# Editing a nanobody against a Sulfurovum OB-domain protein

The target is a transport-associated OB type 1 domain-containing protein from Sulfurovum. The sequence used here may represent a single domain of it.

Target sequence: MSRIIATIKKIESIDSLNVVTFVANGSRLTMVSLELGEDISLGRSVTLSCKPTSVALAKPEILQDDMQMLLSYANQITVTITSIDKGRLLSSVLLRFGDATLEALIITASLERMGFEAGDTAVALIKVSDLSILEVLDA

The binder is a nanobody (VHH) of 115 residues. Positions are numbered sequentially along each chain, without an antibody numbering scheme.

Starting design: QVQLVESGGGLVQAGGSLRLSCAASGFTSPIYGYAWYRQAPGKEREWVAAINSGTGDTKYADSVKGRFTISRDNAKNTVYLQMNSLKPEDTAVYYCYVSSENEYWGQGTQVTVSA

In silico complex, binder last:
């Protein structure tokens, strides 16, 4: 489970649908939820989580010529690859996002095709339904 | 230039009431909401109450529910905190927080509740 400390910036709601915007490490993150805890409010700090299987990677070239606008992912965050643990079928890629560490589980064949190495810049793609609030931080 | 001006703090006896105000000016982007925080000596800053500008929803920390009420005057870009049934443990510096394109904090106003 990857963990990101974030501050709640905006909550938009229609009926039970909530779209929550956060600031984390200078970037905006978005989560959708059908249920928010009573302690979830503007200005509070939270720990966000996502599963390694929910983190896709793109090459940094998508940052050029408004190519990010072509993707429906609301969460497109710039990361640095810190290590790669290559398995036969699956590889674990550790990522740095500011002070947070994330993990992506990528099919090894895809990782090899993309040519990622430790130290490379990448863009992490995370669906709004694949982020969740793990806990509210009191400080 | 963004400015937050807090007022309404002071000394009050336990059981008393105070009303804090925070006037926000200089914003060129929409305000998403307001919050009040407080910090007692030797403690970390804690969230007290918030109001969502879009929905109007209000939320409160358990320690203040039923005693404090957050409200706003959109015409004046001002948020209020009505504090009733004050207790010595409410003694703190109270900070206004405004969420917009950026996050803004007031300078703080002292509230002291004597036994």
């Amino acid at each position: 489970m990857s963990r990101i400390i974030a501050t709640i910036k905006k909550i938009e709601s229609i009926d039970s649908l909530n779209v929550v915007t956060f600031v984390a490490n200078g970037s905006r993150l978005t989560m959708v939820s059908l249920e928010l805890g009573e302690d979830i409010s503007l200005g509070r700090s939270v720990t966000l989580s996502c599963k390694p299987t929910s983190v896709a990677l793109a090459k940094p070239e998508i940052l050029q010529d408004d190519m990010q606008m072509l993707l429906s992912y609301a969460n497109q965050i710039t990361v640095t690859i810190t290590s790669i643990d290559k398995g036969r079928l699956l590889s674990s890629v550790l990522l740095r996002f500011g002070d947070a560490t994330l993990e992506a589980l990528i099919i090894t064949a895809s990782l090899e095709r993309m040519g990622f190495e430790a130290g490379d810049t990448a863009v992490a793609l995370i669906k709004v339904s694949d982020l969740s609030i793990l806990e509210v931080l009191d400080a | 230039q963004v400015q937050l001006v807090e007022s309404g703090g002071g000394l009050v006896q336990a059981g008393g009431s105070l009303r804090l105000s925070c006037a926000a000016s200089g914003f060129t982007s929409p305000i998403y909401g307001y919050a009040w925080y407080r910090q007692a000596p030797g403690k970390e800053r804690e969230w007290v109450a918030a109001i969502n500008s879009g929905t109007g929803d209000t939320k409160y920390a358990d320690s203040v529910k039923g005693r404090f009420t957050i409200s706003r005057d959109n015409a004046k870009n001002t948020v209020y905190l009505q504090m009733n049934s004050l207790k010595p443990e409410d003694t703190a510096v109270y900070y206004c927080y405004v969420s917009s394109e950026n996050e803004y904090w007031g300078q703080g106003t002292q509230v002291t509740v004597s036994a």

The site on the target includes a strand running from T7 to I11, the strand residues V23 and R28, and a stretch in which loop residues S41 and L42 lead into strand residues G43 and R44. All structures and binding outcomes here are computational estimates, and none has been measured.

In the starting design, the nanobody's CDR3 residues S99, S100 and E101 hydrogen-bond to target K9, and E101 also forms a salt bridge with target R28. Binder Y32 rests on target K9 and K10, while binder Y37, W47, N52, K59 and Y97 meet the stretch around target L42. Each candidate is made from the best design so far, called the working design, and is compared with it.

## Candidate 1: Y32→W

The Y32→W variant is built from the starting design and is predicted to bind about as strongly. In CDR1, tyrosine and tryptophan both lie against target K9 and K10, and binder N102 gains a backbone hydrogen bond to K9. An aromatic face suits the long hydrocarbon stem of lysine, but the larger ring brings no evident advantage. The working design keeps Y32.

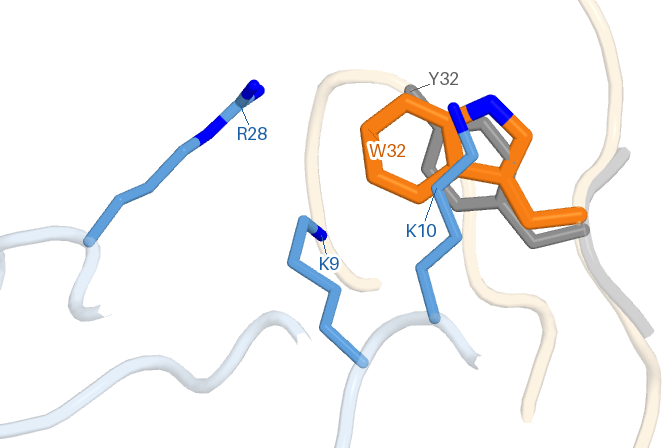
Y32→W beside target K9, K10 and R28, with the old side chain in gray, the new one in orange and target residues in blue. Here and below, any dashes link polar atoms that lie close in one sampled model; the description keeps to bonds found in a majority of the models.

## Candidate 2: A35→T

Modeling suggests that, upon A35→T, the binder gains affinity for the target. Alanine at this CDR1 position only grazes target L42, whereas threonine hydrogen-bonds to its backbone. Framework residue W47 also gains a bond to that backbone, while binder Y37 and K59 lose theirs to the backbone of target R44 and I40, respectively.

The exchange appears worthwhile, probably because threonine brings a hydroxyl to the target's main chain with little added bulk. T35 enters the working design.

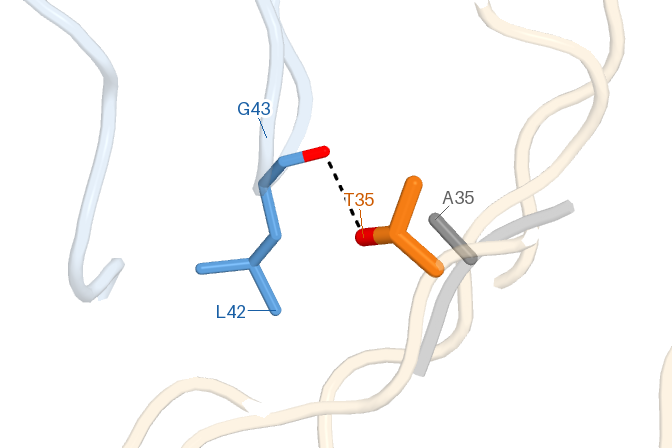
A35→T beside target L42 and G43.

## Candidate 3: S99→R + N102→S

The predicted interaction between the target and the S99→R + N102→S variant suffers severely. Before these CDR3 edits, S99 hydrogen-bonds to the backbone of target K9, and N102 only brushes that residue. Afterward, no reliable binding arrangement emerges.

Replacing a small hydroxyl with a long, positive side chain beside a lysine could cause both crowding and repulsion. The edits come together, however, so neither can be blamed alone. Both are discarded.

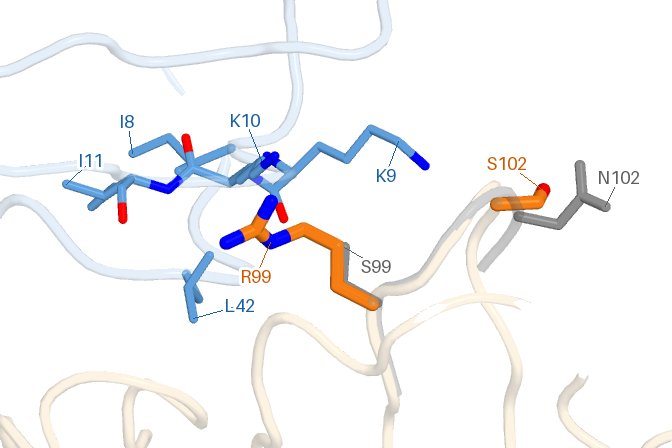
S99→R + N102→S laid onto the earlier design's pose, with target I8, K9, K10, I11 and L42.

## Candidate 4: Y32→N

The model estimates that Y32→N diminishes binding. Tyrosine spans target K9 and K10, but asparagine reaches only K10. Its short, polar side chain presumably offers too little surface to cover both lysines. Y32 stays.

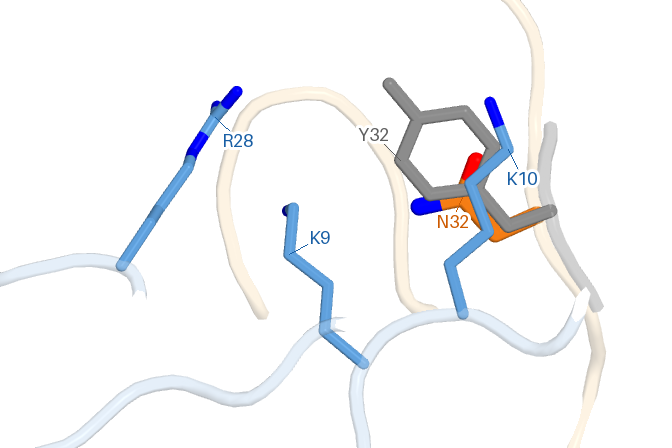
Y32→N beside target K9, K10 and R28.

## Candidate 5: S99→P

Made from the working design, the S99→P variant is the weaker predicted binder. Proline presses against target K9 and G43 but cannot donate serine's hydrogen bond to the K9 backbone. The neighboring CDR3 residues also lose backbone hydrogen bonds: S100 to target K9, and E101 to target K9 and R28.

Binder Y37 gains a bond to target D138, and binder Y97 gains contact with target T7, but these evidently do not compensate. Proline restricts backbone geometry and may pull the loop out of alignment with the target strand. The edit is dropped.

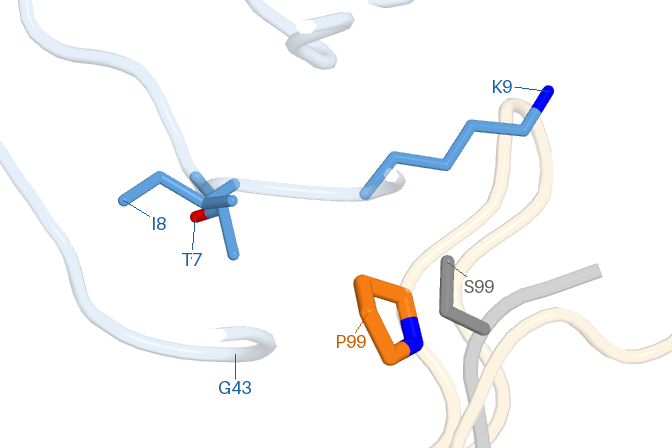
S99→P with the old binder laid onto the new pose, near target T7, I8, K9 and G43.

## Candidate 6: Y32→L

Upon Y32→L, the binder loses much of its modeled affinity. Tyrosine's contact with target K9 and K10 gives way to a complex that cannot be placed with confidence. Hydrophobicity alone seems insufficient here, and a branched side chain may be a poor substitute for a flat ring. The contacts do not explain why leucine fares worse than asparagine. The working design is unchanged.

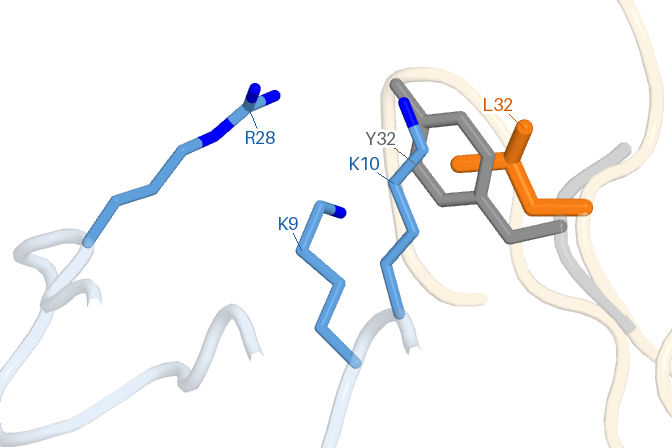
Y32→L laid onto the earlier design's pose, with target K9, K10 and R28.

## Candidate 7: K59→G + S99→T

The interaction with the target is predicted to benefit from K59→G + S99→T. In the working design, CDR2 residue K59 hydrogen-bonds to the backbone of target E38 and leans on target S41. Glycine gives up the bond and hardly reaches S41. In CDR3, threonine preserves serine's bond to the backbone of target K9 and adds close contact with that residue. Binder E103 also settles against target K9 and V23.

Threonine's extra methyl group may improve the fit, and removing a lysine may ease the approach to a site bearing several positive charges. The two contributions cannot be separated. Both edits are carried forward.

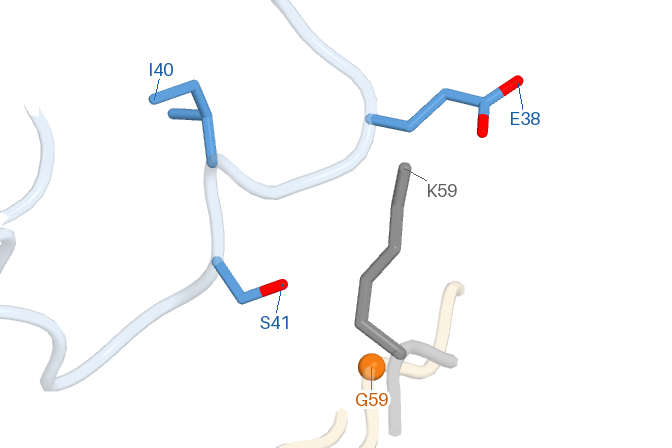
K59→G beside target E38, I40 and S41.

## Candidate 8: Y32→W

In this new background, the model estimates that Y32→W weakens binding. Tryptophan again covers target K9 and K10 as tyrosine does, but binder T35 loses its hydrogen bond to the backbone of target L42.

The larger ring may shift CDR1 enough to disturb a bond that did not exist when this edit was first tried. An edit that is neutral in one design can therefore be costly in another. Y32 is retained.

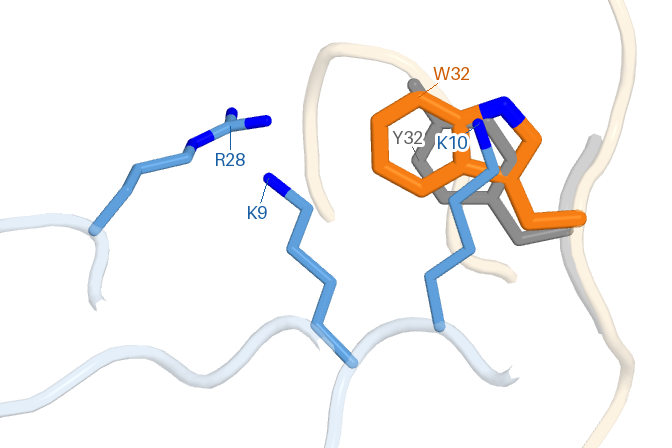
Y32→W beside target K9, K10 and R28.

## Candidate 9: G33→V

The G33→V variant is expected to be a far weaker binder than the working design. Glycine in CDR1 makes only glancing contact with target L42, and with valine there is no dependable model of the complex. Valine may not fit the available space, or the loop may need a backbone conformation that favors glycine. A residue with little contact is not necessarily free to change. G33 stays.

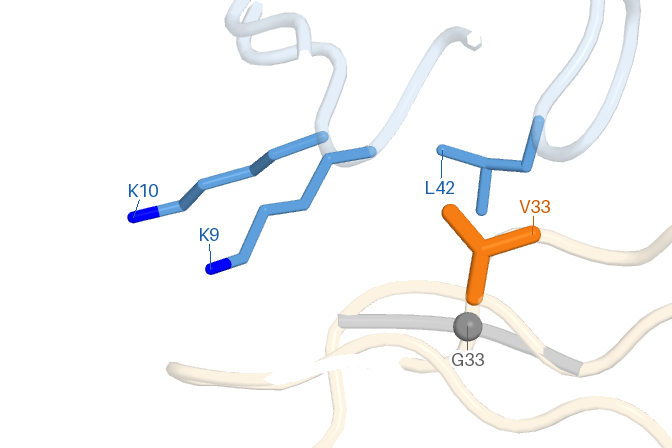
G33→V laid onto the earlier design's pose, with target K9, K10 and L42.

## Candidate 10: Y97→W

Modeling indicates that the binder gains affinity upon Y97→W. By this stage, the CDR3 tyrosine only skims target T7 and G43. Tryptophan lies firmly against both and reaches target I8, while binder T35 gains contact with G43.

Because G43 has no side chain, it leaves a surface that a broad ring can approach closely. The larger indole probably fills space that tyrosine leaves open. W97 joins the working design.

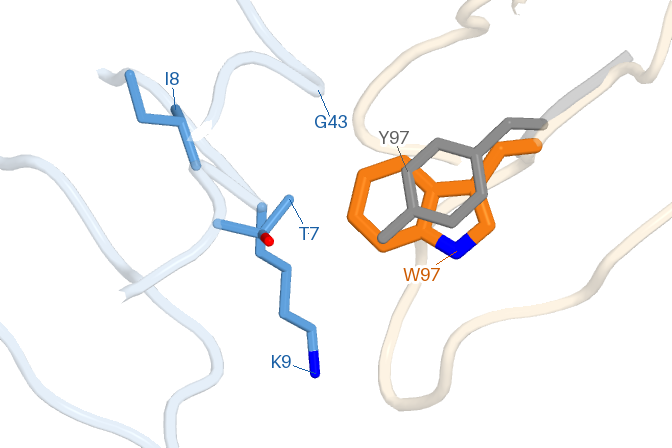
Y97→W beside target T7, I8, K9 and G43.

## Candidate 11: G59→E

The computed interaction suffers greatly with G59→E. Glycine sits at the edge of target S41, whereas glutamate contacts target G26 and R28 and forms a salt bridge with the latter. These partners belong to a different pose of the nanobody, so the salt bridge is no simple addition to the existing interface. A favorable charge pair apparently cannot make up for losing the earlier arrangement. G59 is kept.

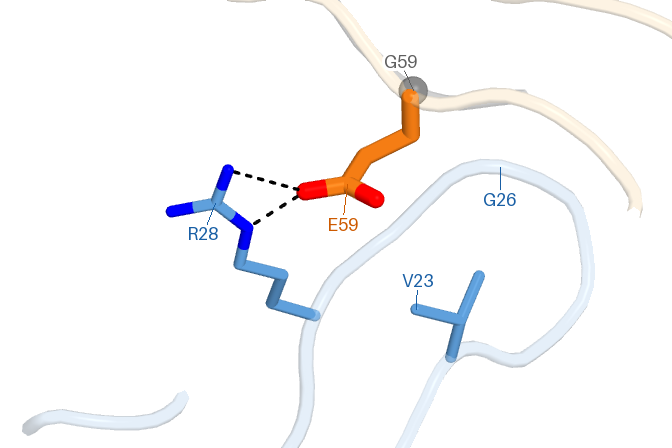
G59→E with the old binder laid onto the new pose, near target V23, G26 and R28.

## Candidate 12: W97→Y + N102→E

The model estimates that W97→Y + N102→E reduces binding. The restored tyrosine loses target I8 and meets T7 and G43 only lightly, and binder T35 loses its contact with G43. Glutamate at 102, like asparagine, scarcely reaches target K9 and makes no salt bridge despite its opposite charge.

These changes mirror candidate 10, which points to the smaller ring as the likely cause, although the effect of E102 is not isolated. Neither edit is adopted.

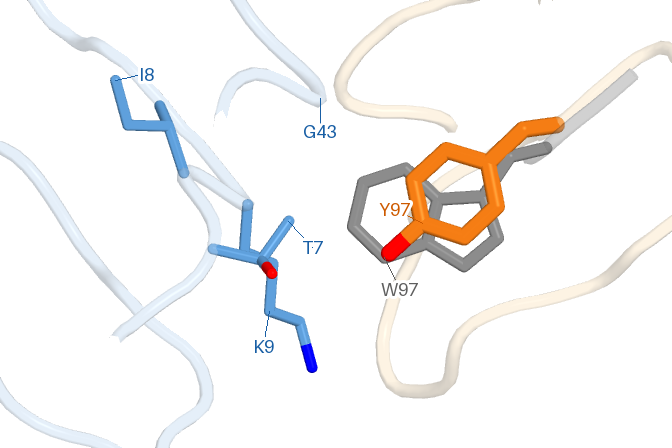
W97→Y beside target T7, I8, K9 and G43.

## Candidate 13: Y32→R + S100→Q

Built from the working design, the Y32→R + S100→Q variant is predicted to bind much more weakly. Beforehand, Y32 covers target K9 and K10, and the backbone of S100 bonds to K9. The variant has no credible docked arrangement. Arginine removes the aromatic ring and places positive charge beside two lysines, a plausible liability, but glutamine may also contribute. Both edits are rejected.

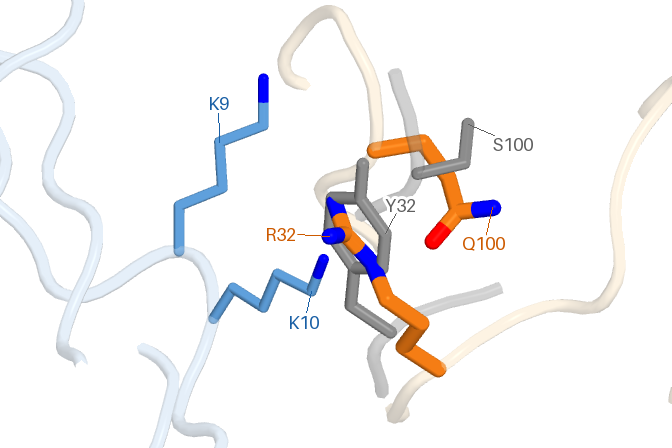
Y32→R + S100→Q laid onto the earlier design's pose, with target K9 and K10.

## Candidate 14: A50→I

Modeling suggests a sharp loss of affinity upon A50→I. The CDR2 alanine already fits against target L42, and with isoleucine the position of the nanobody becomes uncertain. Isoleucine is chemically a good partner for leucine, but there is probably no room for its extra bulk. A50 stays.

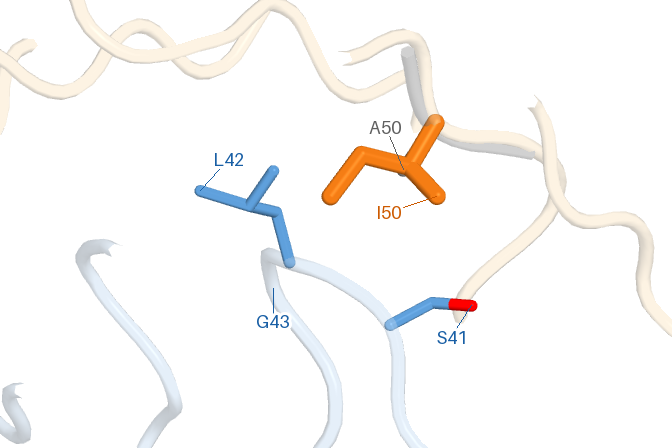
A50→I laid onto the earlier design's pose, with target S41, L42 and G43.

## Candidate 15: Y32→G + S100→Y

The predicted interaction suffers badly with Y32→G + S100→Y. No trustworthy complex remains in which to trace Y32's former contact with target K9 and K10, or the backbone bond from S100 to K9. Glycine strips the side chain from position 32, and adding a ring at 100 does not rescue the variant. The other substitutions at 32 make that edit a suspect, but the pair leaves the cause unresolved. The working design stands.

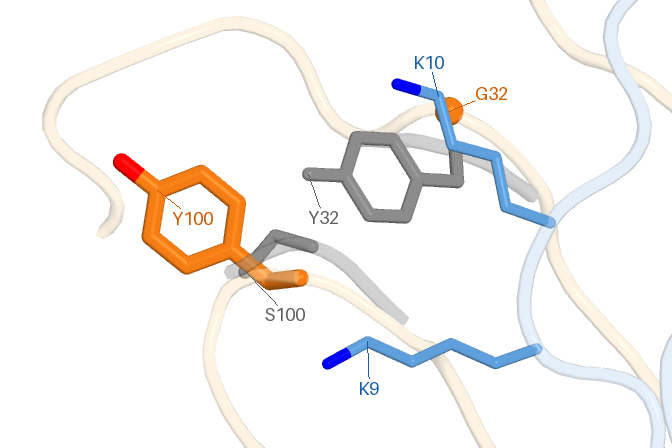
Y32→G + S100→Y laid onto the earlier design's pose, with target K9 and K10.

## Candidate 16: S100→D

The model estimates that S100→D leaves binding essentially unchanged. Aspartate keeps the hydrogen bond to target K9, though binder W97 loses contact with target I8. That bond comes from the binder's main chain, which probably explains why the side chain can change. The new negative charge forms no salt bridge, and S100 is retained.

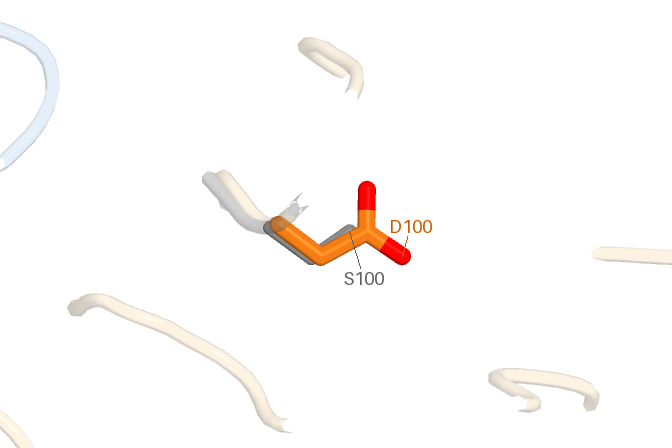
S100→D, with no target residue close enough to be drawn.

## The final design

The best design is candidate 10, which carries A35→T + K59→G + Y97→W + S99→T. It has a confidently modeled interface and is predicted to bind far better than the starting design.

Final design: QVQLVESGGGLVQAGGSLRLSCAASGFTSPIYGYTWYRQAPGKEREWVAAINSGTGDTGYADSVKGRFTISRDNAKNTVYLQMNSLKPEDTAVYYCWVTSENEYWGQGTQVTVSA

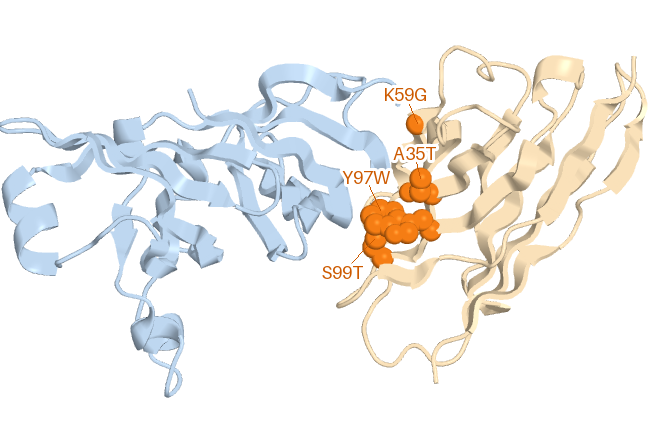
The whole final complex, with the target in pale blue, the binder in pale orange and the side chains that differ from the start as orange spheres.

## What this target wants from a binder

The predictions favor a binder that grips the target around both K9 and L42. At target K9, they favor tyrosine at binder position 32, a small hydroxyl-bearing residue at 99, and a CDR3 backbone that can hydrogen-bond through 100 and 101. Position 100 accepts serine or aspartate. Binder E101 and E103 supply salt bridges to target R28 and K9, respectively, and a broad tryptophan at 97 covers target T7, I8 and G43.

Around target L42 and G43, the predictions favor hydrogen bonds to the target's backbone from binder T35, Y37 and W47, with binder N52 bonding to the backbone of nearby I11. They also favor keeping binder G33 and A50 small. Glycine serves at 59, although its benefit is seen only together with T99.

The changes to avoid, according to these models, are replacing Y32, adding branched bulk at 33 or 50, and placing proline at 99 or glutamate at 59. Arginine near the target's lysines is also suspect, though it appears only in paired edits. Extra size is favored where there seems to be space to fill, as at 97, and where the surrounding hydrogen bonds survive.